# Side-chain changes in a nanobody designed against a phage major tail protein

Target, a TP901-1 family phage major tail protein from Planctomycetota: MAIRLGMNAKLYYKTGGVAGVGPWIELPNTKDLTLNLETGEADVTTRGNAGWRATIATLKDGSVEFEMVWDTTDAGFTAIKNAFFGNAAIGLAIMDGLITQAGSQGLEADFTITNFSRKEPLEEAIGVSITGKPTYSATAPAWVVVP

Starting binder, a nanobody (VHH): EVQLVESGGGVVQPGGSLRLSCAASGFISKSVGVYWYRQAAGIERELIASISPFGKIAYVDSVKGRFTISRDNSENTMYLQMNSLRAEDTGLYYCAKDRDSDDSGSYSSVEDNLVWGQGTLVTVSS

Here is the predicted structure of the unmutated complex.
Amino acid sequence: MAIRLGMNAKLYYKTGGVAGVGPWIELPNTKDLTLNLETGEADVTTRGNAGWRATIATLKDGSVEFEMVWDTTDAGFTAIKNAFFGNAAIGLAIMDGLITQAGSQGLEADFTITNFSRKEPLEEAIGVSITGKPTYSATAPAWVVVP
Amino acid sequence: EVQLVESGGGVVQPGGSLRLSCAASGFISKSVGVYWYRQAAGIERELIASISPFGKIAYVDSVKGRFTISRDNSENTMYLQMNSLRAEDTGLYYCAKDRDSDDSGSYSSVEDNLVWGQGTLVTVSS
Repeated sequence: MAIRLGMNAKLYYKTGGVAGVGPWIELPNTKDLTLNLETGEADVTTRGNAGWRATIATLKDGSVEFEMVWDTTDAGFTAIKNAFFGNAAIGLAIMDGLITQAGSQGLEADFTITNFSRKEPLEEAIGVSITGKPTYSATAPAWVVVP
Repeated sequence: EVQLVESGGGVVQPGGSLRLSCAASGFISKSVGVYWYRQAAGIERELIASISPFGKIAYVDSVKGRFTISRDNSENTMYLQMNSLRAEDTGLYYCAKDRDSDDSGSYSSVEDNLVWGQGTLVTVSS
């Protein structure tokens, strides 16, 4: 069975961006992650479409949303924080499993961090909600498969 | 976890070439990233070349065009071909790889996430 569990999905980062020499490093203290991929739409409806709207796809767009634990000793936390406050791109690989396991796949792209929201609940650990979106890069976003 | 052993270091004149080898004690999956680092005296270890788990090759600017990273999966060995060597290339060269997929520990630094060799010395001197 090739069904994969969300508990085994992995998020990786690379501070030098996708094209950098550095290794992909796991962000181990992450919770539920949502990867959204969509396209824009153009309406090309004519009278010849039998009363139905006609749509074609335009630019691709995406976002990643996840939560991290606030841990100032964690290199991954620091990398995300620095990317947000420095308005710097960060390489992310949003994988359905280990990056070292053949067959794992997901989105690889340079992201800008557009939301960094700290939550301070009285009875839980401090957490951070993160939103990232693909950003300008010489390396376009790509769906990658570990060979 | 396999062991990595570098070889091929030595003394060479500027403009010369060396080929470094990094032999593994056992099987290395092609989906494991492999890397070359170097450390000059008094300087922190620097990553200079990599092959990612996706098979993508990258170099830092200082070695791009002069160094070539490669791997031979049938021999569980990776290589660094170094051409047009300069005095500033002198240092201790380490190979490294991602840990195997069955090692799921949480690590606080990049260096803790890698398996390292012991290093081989390259000296470029006139």

Residues are numbered sequentially along each chain, not by an antibody scheme. The site comprises mainly the target loops spanning V18 to P28 and L98 to A102, the strand residues M95, E108 and V144 to V146, and the terminal P147.

In the starting design, binder F54 in CDR2 lies among target W24, M95, I99, E108, V144 and V146. Binder P53 touches target I99, and binder K56 forms a salt bridge with target E108. Binder L47, S50, A58 and V60 surround target V21. CDR1 reaches target P23, T100 and P147, while V110 in CDR3 meets target P23 and I25.

All structures and outcomes here are computational predictions about the interface, untested by experiment. Each step is compared with the baseline, the best design up to that point.

## Step 1: S101->P and L114->F

Together, the CDR3 changes S101->P and L114->F are expected to enhance affinity. Binder S101 only grazes target L98 and T100, whereas proline rests against target T100 and Q101. Binder L114 has no stable contact, but phenylalanine reaches target P23, and aromatic rings commonly pair well with proline. Binder S31 also gains a hydrogen bond to the backbone of target A102. Either change could account for the gain, and both enter the baseline.

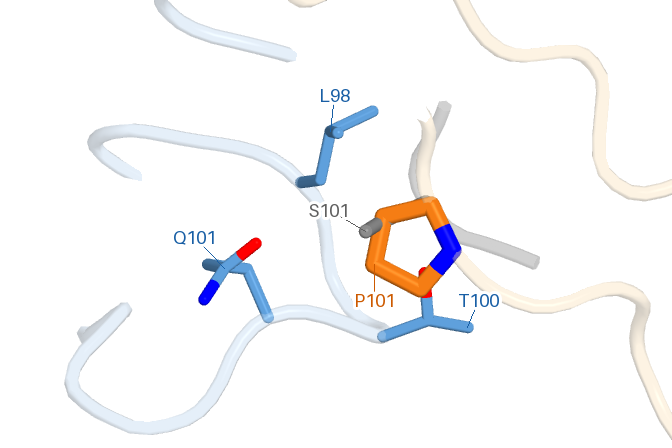
Binder S101->P beside target L98, T100 and Q101, with the old side chain in gray, the new one in orange and target residues in blue. These views use one predicted model apiece and draw its polar contacts as dashes; the discussion ignores those that don't recur across predictions.

## Step 2: S50->F

Predicted affinity falls sharply with S50->F in CDR2. The serine touches target V21 and hydrogen-bonds to its backbone, while the phenylalanine variant cannot be placed reliably on the target. The ring lacks a hydroxyl and is probably too large for a space already lined by binder L47, A58 and V60. S50 stays.

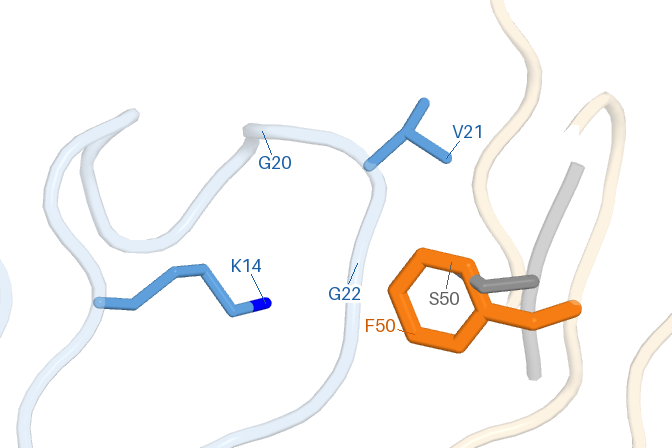
Binder S50->F with target K14, G20, V21 and G22.

## Step 3: F54->W

The CDR2 change F54->W is expected to hurt. Tryptophan keeps the partners of phenylalanine, adds target A93 and hydrogen-bonds to target E108. In CDR1, however, binder S31 and V32 lose their packing against target T100, although S31 picks up target A102. The larger ring may fit only by displacing the neighboring loop, so local gains can carry a cost elsewhere. The baseline keeps F54.

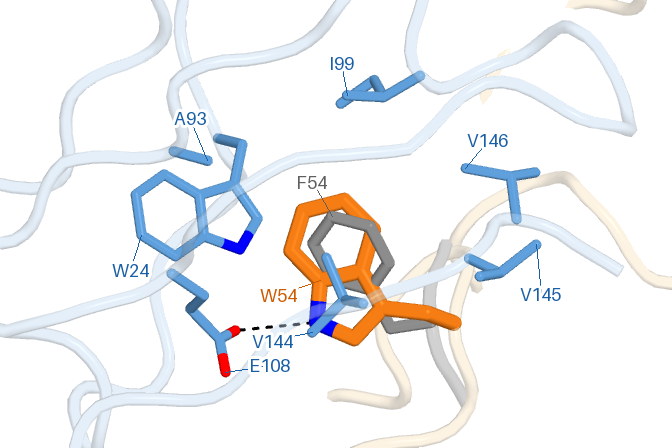
Binder F54->W among target W24, A93, I99, E108 and V144 to V146.

## Step 4: P53->A

P53->A, also in CDR2, is predicted to be very harmful. Both side chains touch target I99, and the differences again appear in CDR1. Binder K30 and S31 lose their hold on target P147, and S31 trades its packing against target T100 for a hydrogen bond to that residue's backbone. Proline restricts backbone motion, so it may maintain a CDR2 shape that also positions CDR1. P53 is retained.

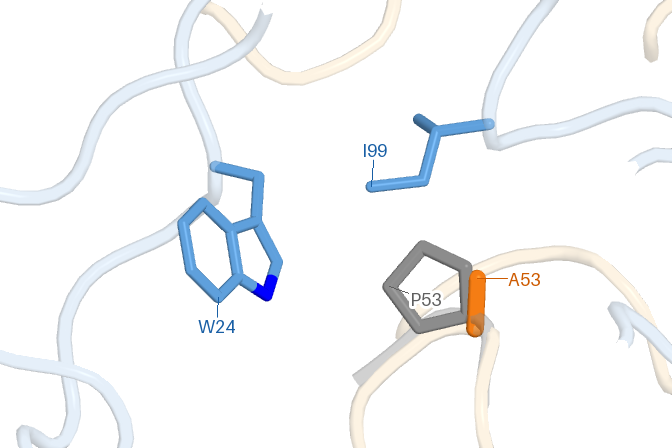
Binder P53->A next to target W24 and I99.

## Step 5: S31->Q and Y107->H

Combining S31->Q in CDR1 with Y107->H in CDR3 is expected to reduce affinity. Like serine, glutamine touches target T100 and hydrogen-bonds to the backbone of target P147. It adds packing with target A102 and V146 but loses the hydrogen bond to A102. Binder Y107 brushes target E26 and L98, and histidine brushes only E26.

Elsewhere, binder K30 separates from target P147, and binder D98 from target T100. The longer glutamine may shift its neighbors, but the effects of the two changes cannot be separated. Neither is kept.

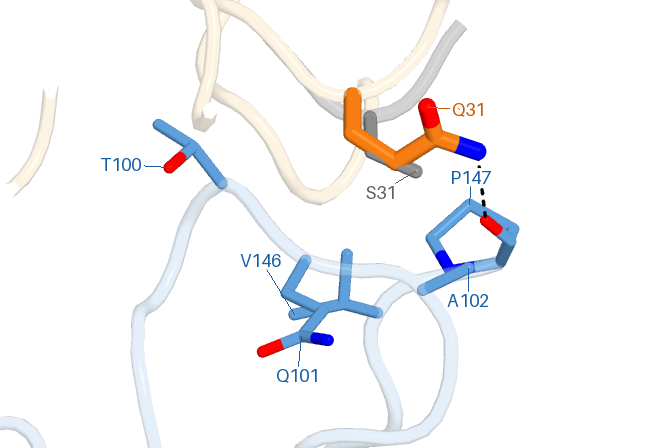
Binder S31->Q with target T100, Q101, A102, V146 and P147.

## Step 6: S104->G and F114->L

With S104->G and F114->L in CDR3, predicted affinity falls. Binder position 104 makes no lasting contact as either serine or glycine. Restoring leucine at 114 removes the contact with target P23, and the hydrogen bond from binder S31 to target A102 also disappears. This mirrors step 1 and suggests that F114 contributes, although added flexibility from glycine could also matter. The baseline is unchanged.

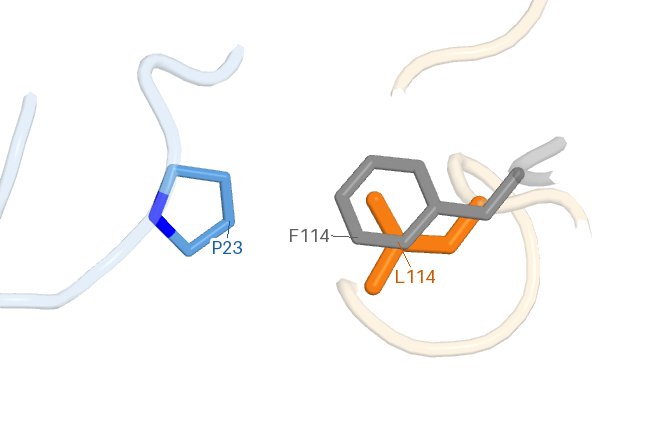
Binder F114->L beside target P23.

## Step 7: S52->D

S52->D in CDR2 is predicted to be helpful. Serine has no consistent partner, whereas aspartate lies against target W24. Binder F54 gains target V145 and loses target E108, binder N113 reaches target I25, and binder S31 gives up its hydrogen bond to target A102.

The new carboxylate sits near target E108, a pairing of like charges that is normally unfavorable. The added packing apparently outweighs that cost. D52 joins the baseline.

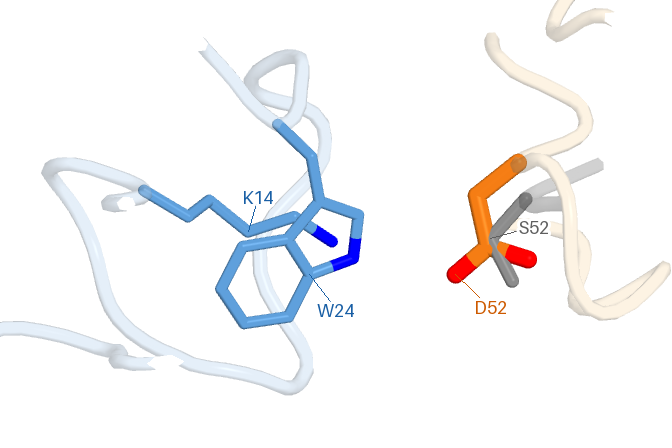
Binder S52->D with target K14 and W24.

## Step 8: S31->E

On its own, S31->E in CDR1 is expected to reduce affinity. Glutamate keeps the contact with target T100 and extends to target A102 and V146, but the hydrogen bond to the backbone of target P147 is lost. A charged carboxylate cannot donate that bond as a hydroxyl can. Since the glutamine variant in step 5 keeps the bond and still fares worse, small size may matter as well. S31 remains.

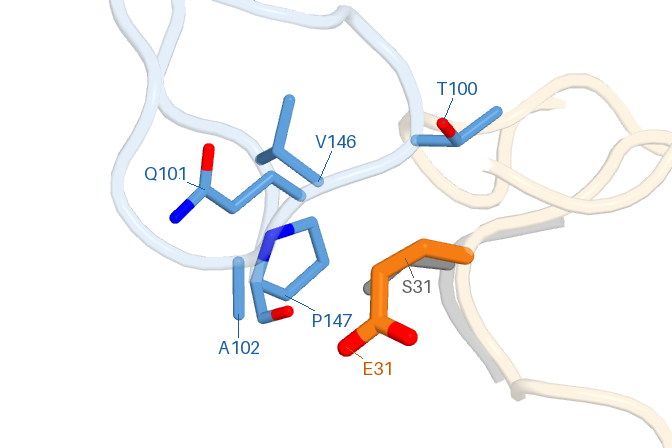
Binder S31->E near target T100, Q101, A102, V146 and P147.

## Step 9: S31->F and F54->M

The pair S31->F in CDR1 and F54->M in CDR2 is expected to hurt considerably. Phenylalanine at binder position 31 loses the serine's contacts with target T100 and P147 and finds no stable replacement. Methionine at 54 keeps target I99 and V144 and touches W24, but lacks the ring's contacts with target M95, V145 and V146. Binder N113 also leaves target I25.

A flexible chain probably fills this hydrophobic patch less well than a ring, though either change could dominate the loss. Both are discarded.

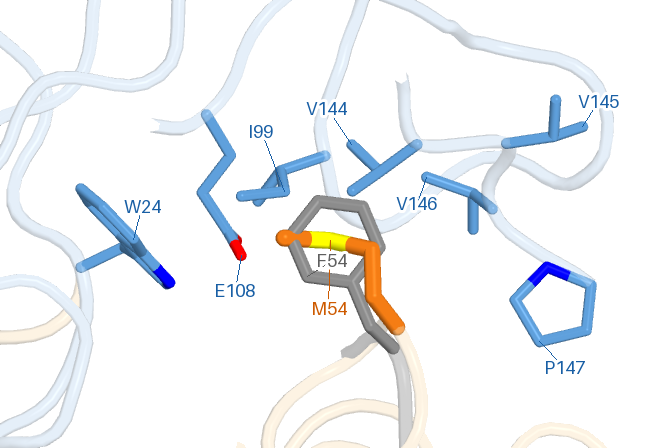
Binder F54->M among target W24, I99, E108 and V144 to P147.

## Step 10: V32->Y and D52->Y

Predicted affinity falls steeply when V32->Y in CDR1 accompanies D52->Y in CDR2. In the baseline, binder V32 touches target T100 and binder D52 touches target W24. With two tyrosines, no dependable binding arrangement emerges. Crowding by the larger side chains is plausible, but it cannot be assigned to one position from this step. The baseline stands.

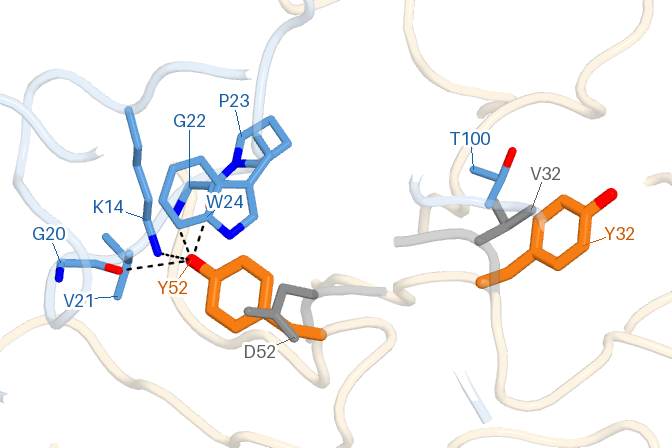
Binder D52->Y and V32->Y with target K14, G20 to W24, and T100.

## Step 11: F54->Y and K56->G

The CDR2 changes F54->Y and K56->G are together predicted to be very harmful. The binder adopts a different pose, with residue 54 away from target M95, I99 and V144 to V146. The tyrosine instead meets target I25, P28 and D74, hydrogen-bonding to D74 and to the backbone of target G76. Glycine at binder position 56 removes the salt bridge with target E108.

Both the cost of burying a hydroxyl in a hydrophobic patch and the loss of the charge pair could explain the move. Neither change is carried forward.

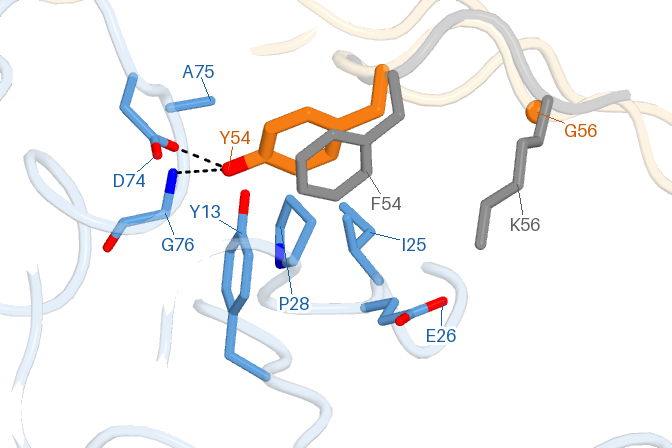
Binder F54->Y and K56->G, with the old binder laid onto the new pose, near target Y13, I25, E26, P28 and D74 to G76.

## Step 12: D98->S

D98->S in CDR3 is expected to hurt. The aspartate rests against target T100, while serine makes no persistent contact. The shorter side chain probably fails to reach this threonine, which binder S31, V32 and P101 also touch. D98 is kept.

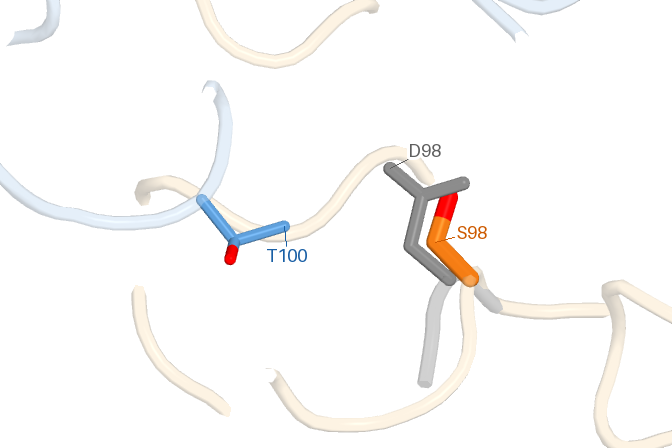
Binder D98->S beside target T100.

## Step 13: S106->P

Predicted affinity rises with S106->P in CDR3. Serine does not engage the target steadily, but proline settles against target E26 and P28. Its ring supplies nonpolar surface and may also stiffen the long loop in a suitable shape. P106 enters the baseline.

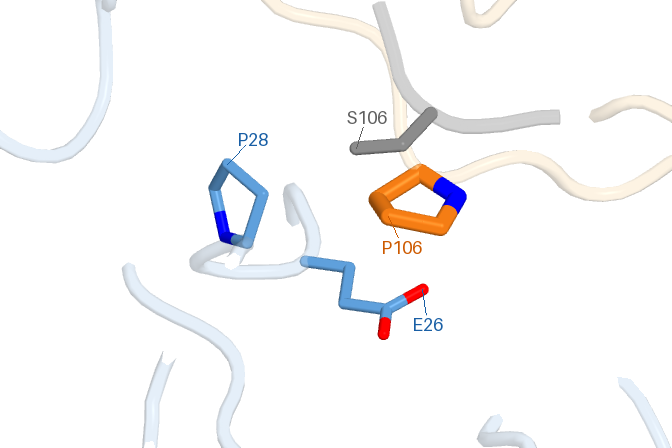
Binder S106->P with target E26 and P28.

## Step 14: D52->G

D52->G in CDR2 is expected to reduce affinity greatly. Without a side chain, this position loses target W24. Binder F114 also loses target I25, while binder F54 regains target E108. The result supports a role for the W24 contact, and glycine may additionally loosen the loop that presents binder P53 and F54. The baseline retains D52.

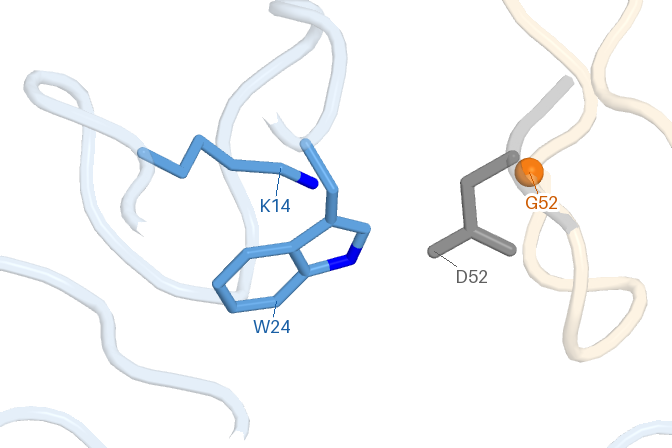
Binder D52->G next to target K14 and W24.

## Step 15: D52->W

At the same CDR2 position, D52->W is predicted to be strongly harmful. Aspartate fits against target W24, whereas the tryptophan variant has no trustworthy pose from which to read contacts. Taken with the serine, glycine and tyrosine variants, this suggests that the side chain must be long enough to reach W24 yet compact enough to fit beside it. The change is not adopted.

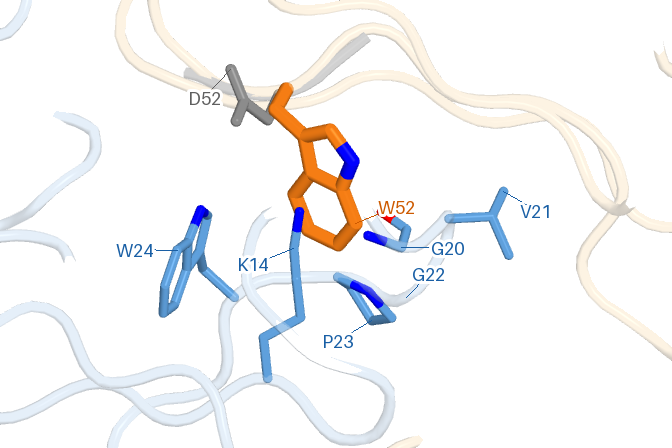
Binder D52->W, with the variant laid onto the earlier design's pose, near target K14 and G20 to W24.

## The resulting design

The best design carries S52->D, S101->P, S106->P and L114->F. Its interface is modelled with confidence, and its predicted affinity is far above that of the starting nanobody.

Final binder: EVQLVESGGGVVQPGGSLRLSCAASGFISKSVGVYWYRQAAGIERELIASIDPFGKIAYVDSVKGRFTISRDNSENTMYLQMNSLRAEDTGLYYCAKDRDPDDSGPYSSVEDNFVWGQGTLVTVSS

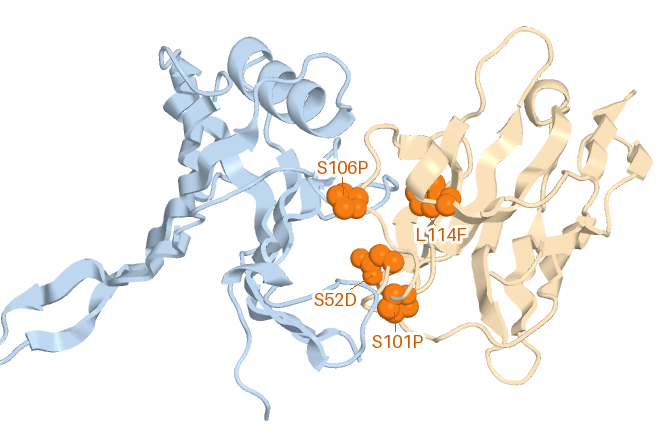
The whole final complex, with the target in pale blue, the binder in pale orange and the side chains that differ from the start as orange spheres.

## What this target wants from a binder

The predictions favor a closely fitted CDR2. Binder F54 covers the hydrophobic patch of target M95, I99 and V144 to V146, with a rigid P53 beside it. Binder position 52 does best with a compact aspartate against target W24, despite the nearby negative charge, and position 50 with a small hydrogen-bonding serine at target V21. Binder K56 supplies a positive partner for target E108, although its contribution is never isolated.

Around target T100, the favored binder residues are a small hydrogen-bond donor at 31, which also reaches the backbone of target P147, together with V32 and D98. Elsewhere in CDR3 the predictions favor rings: proline at 106 against target E26 and P28, and, as a pair, proline at 101 against target T100 and phenylalanine at 114 against target P23 and I25.

The models argue against bulky aromatics at binder positions 50 and 52, longer side chains at 31, and trimming D52, P53 or D98. Every variant that replaces F54, alone or with another change, has lower predicted affinity, even when the new side chain makes additional contacts.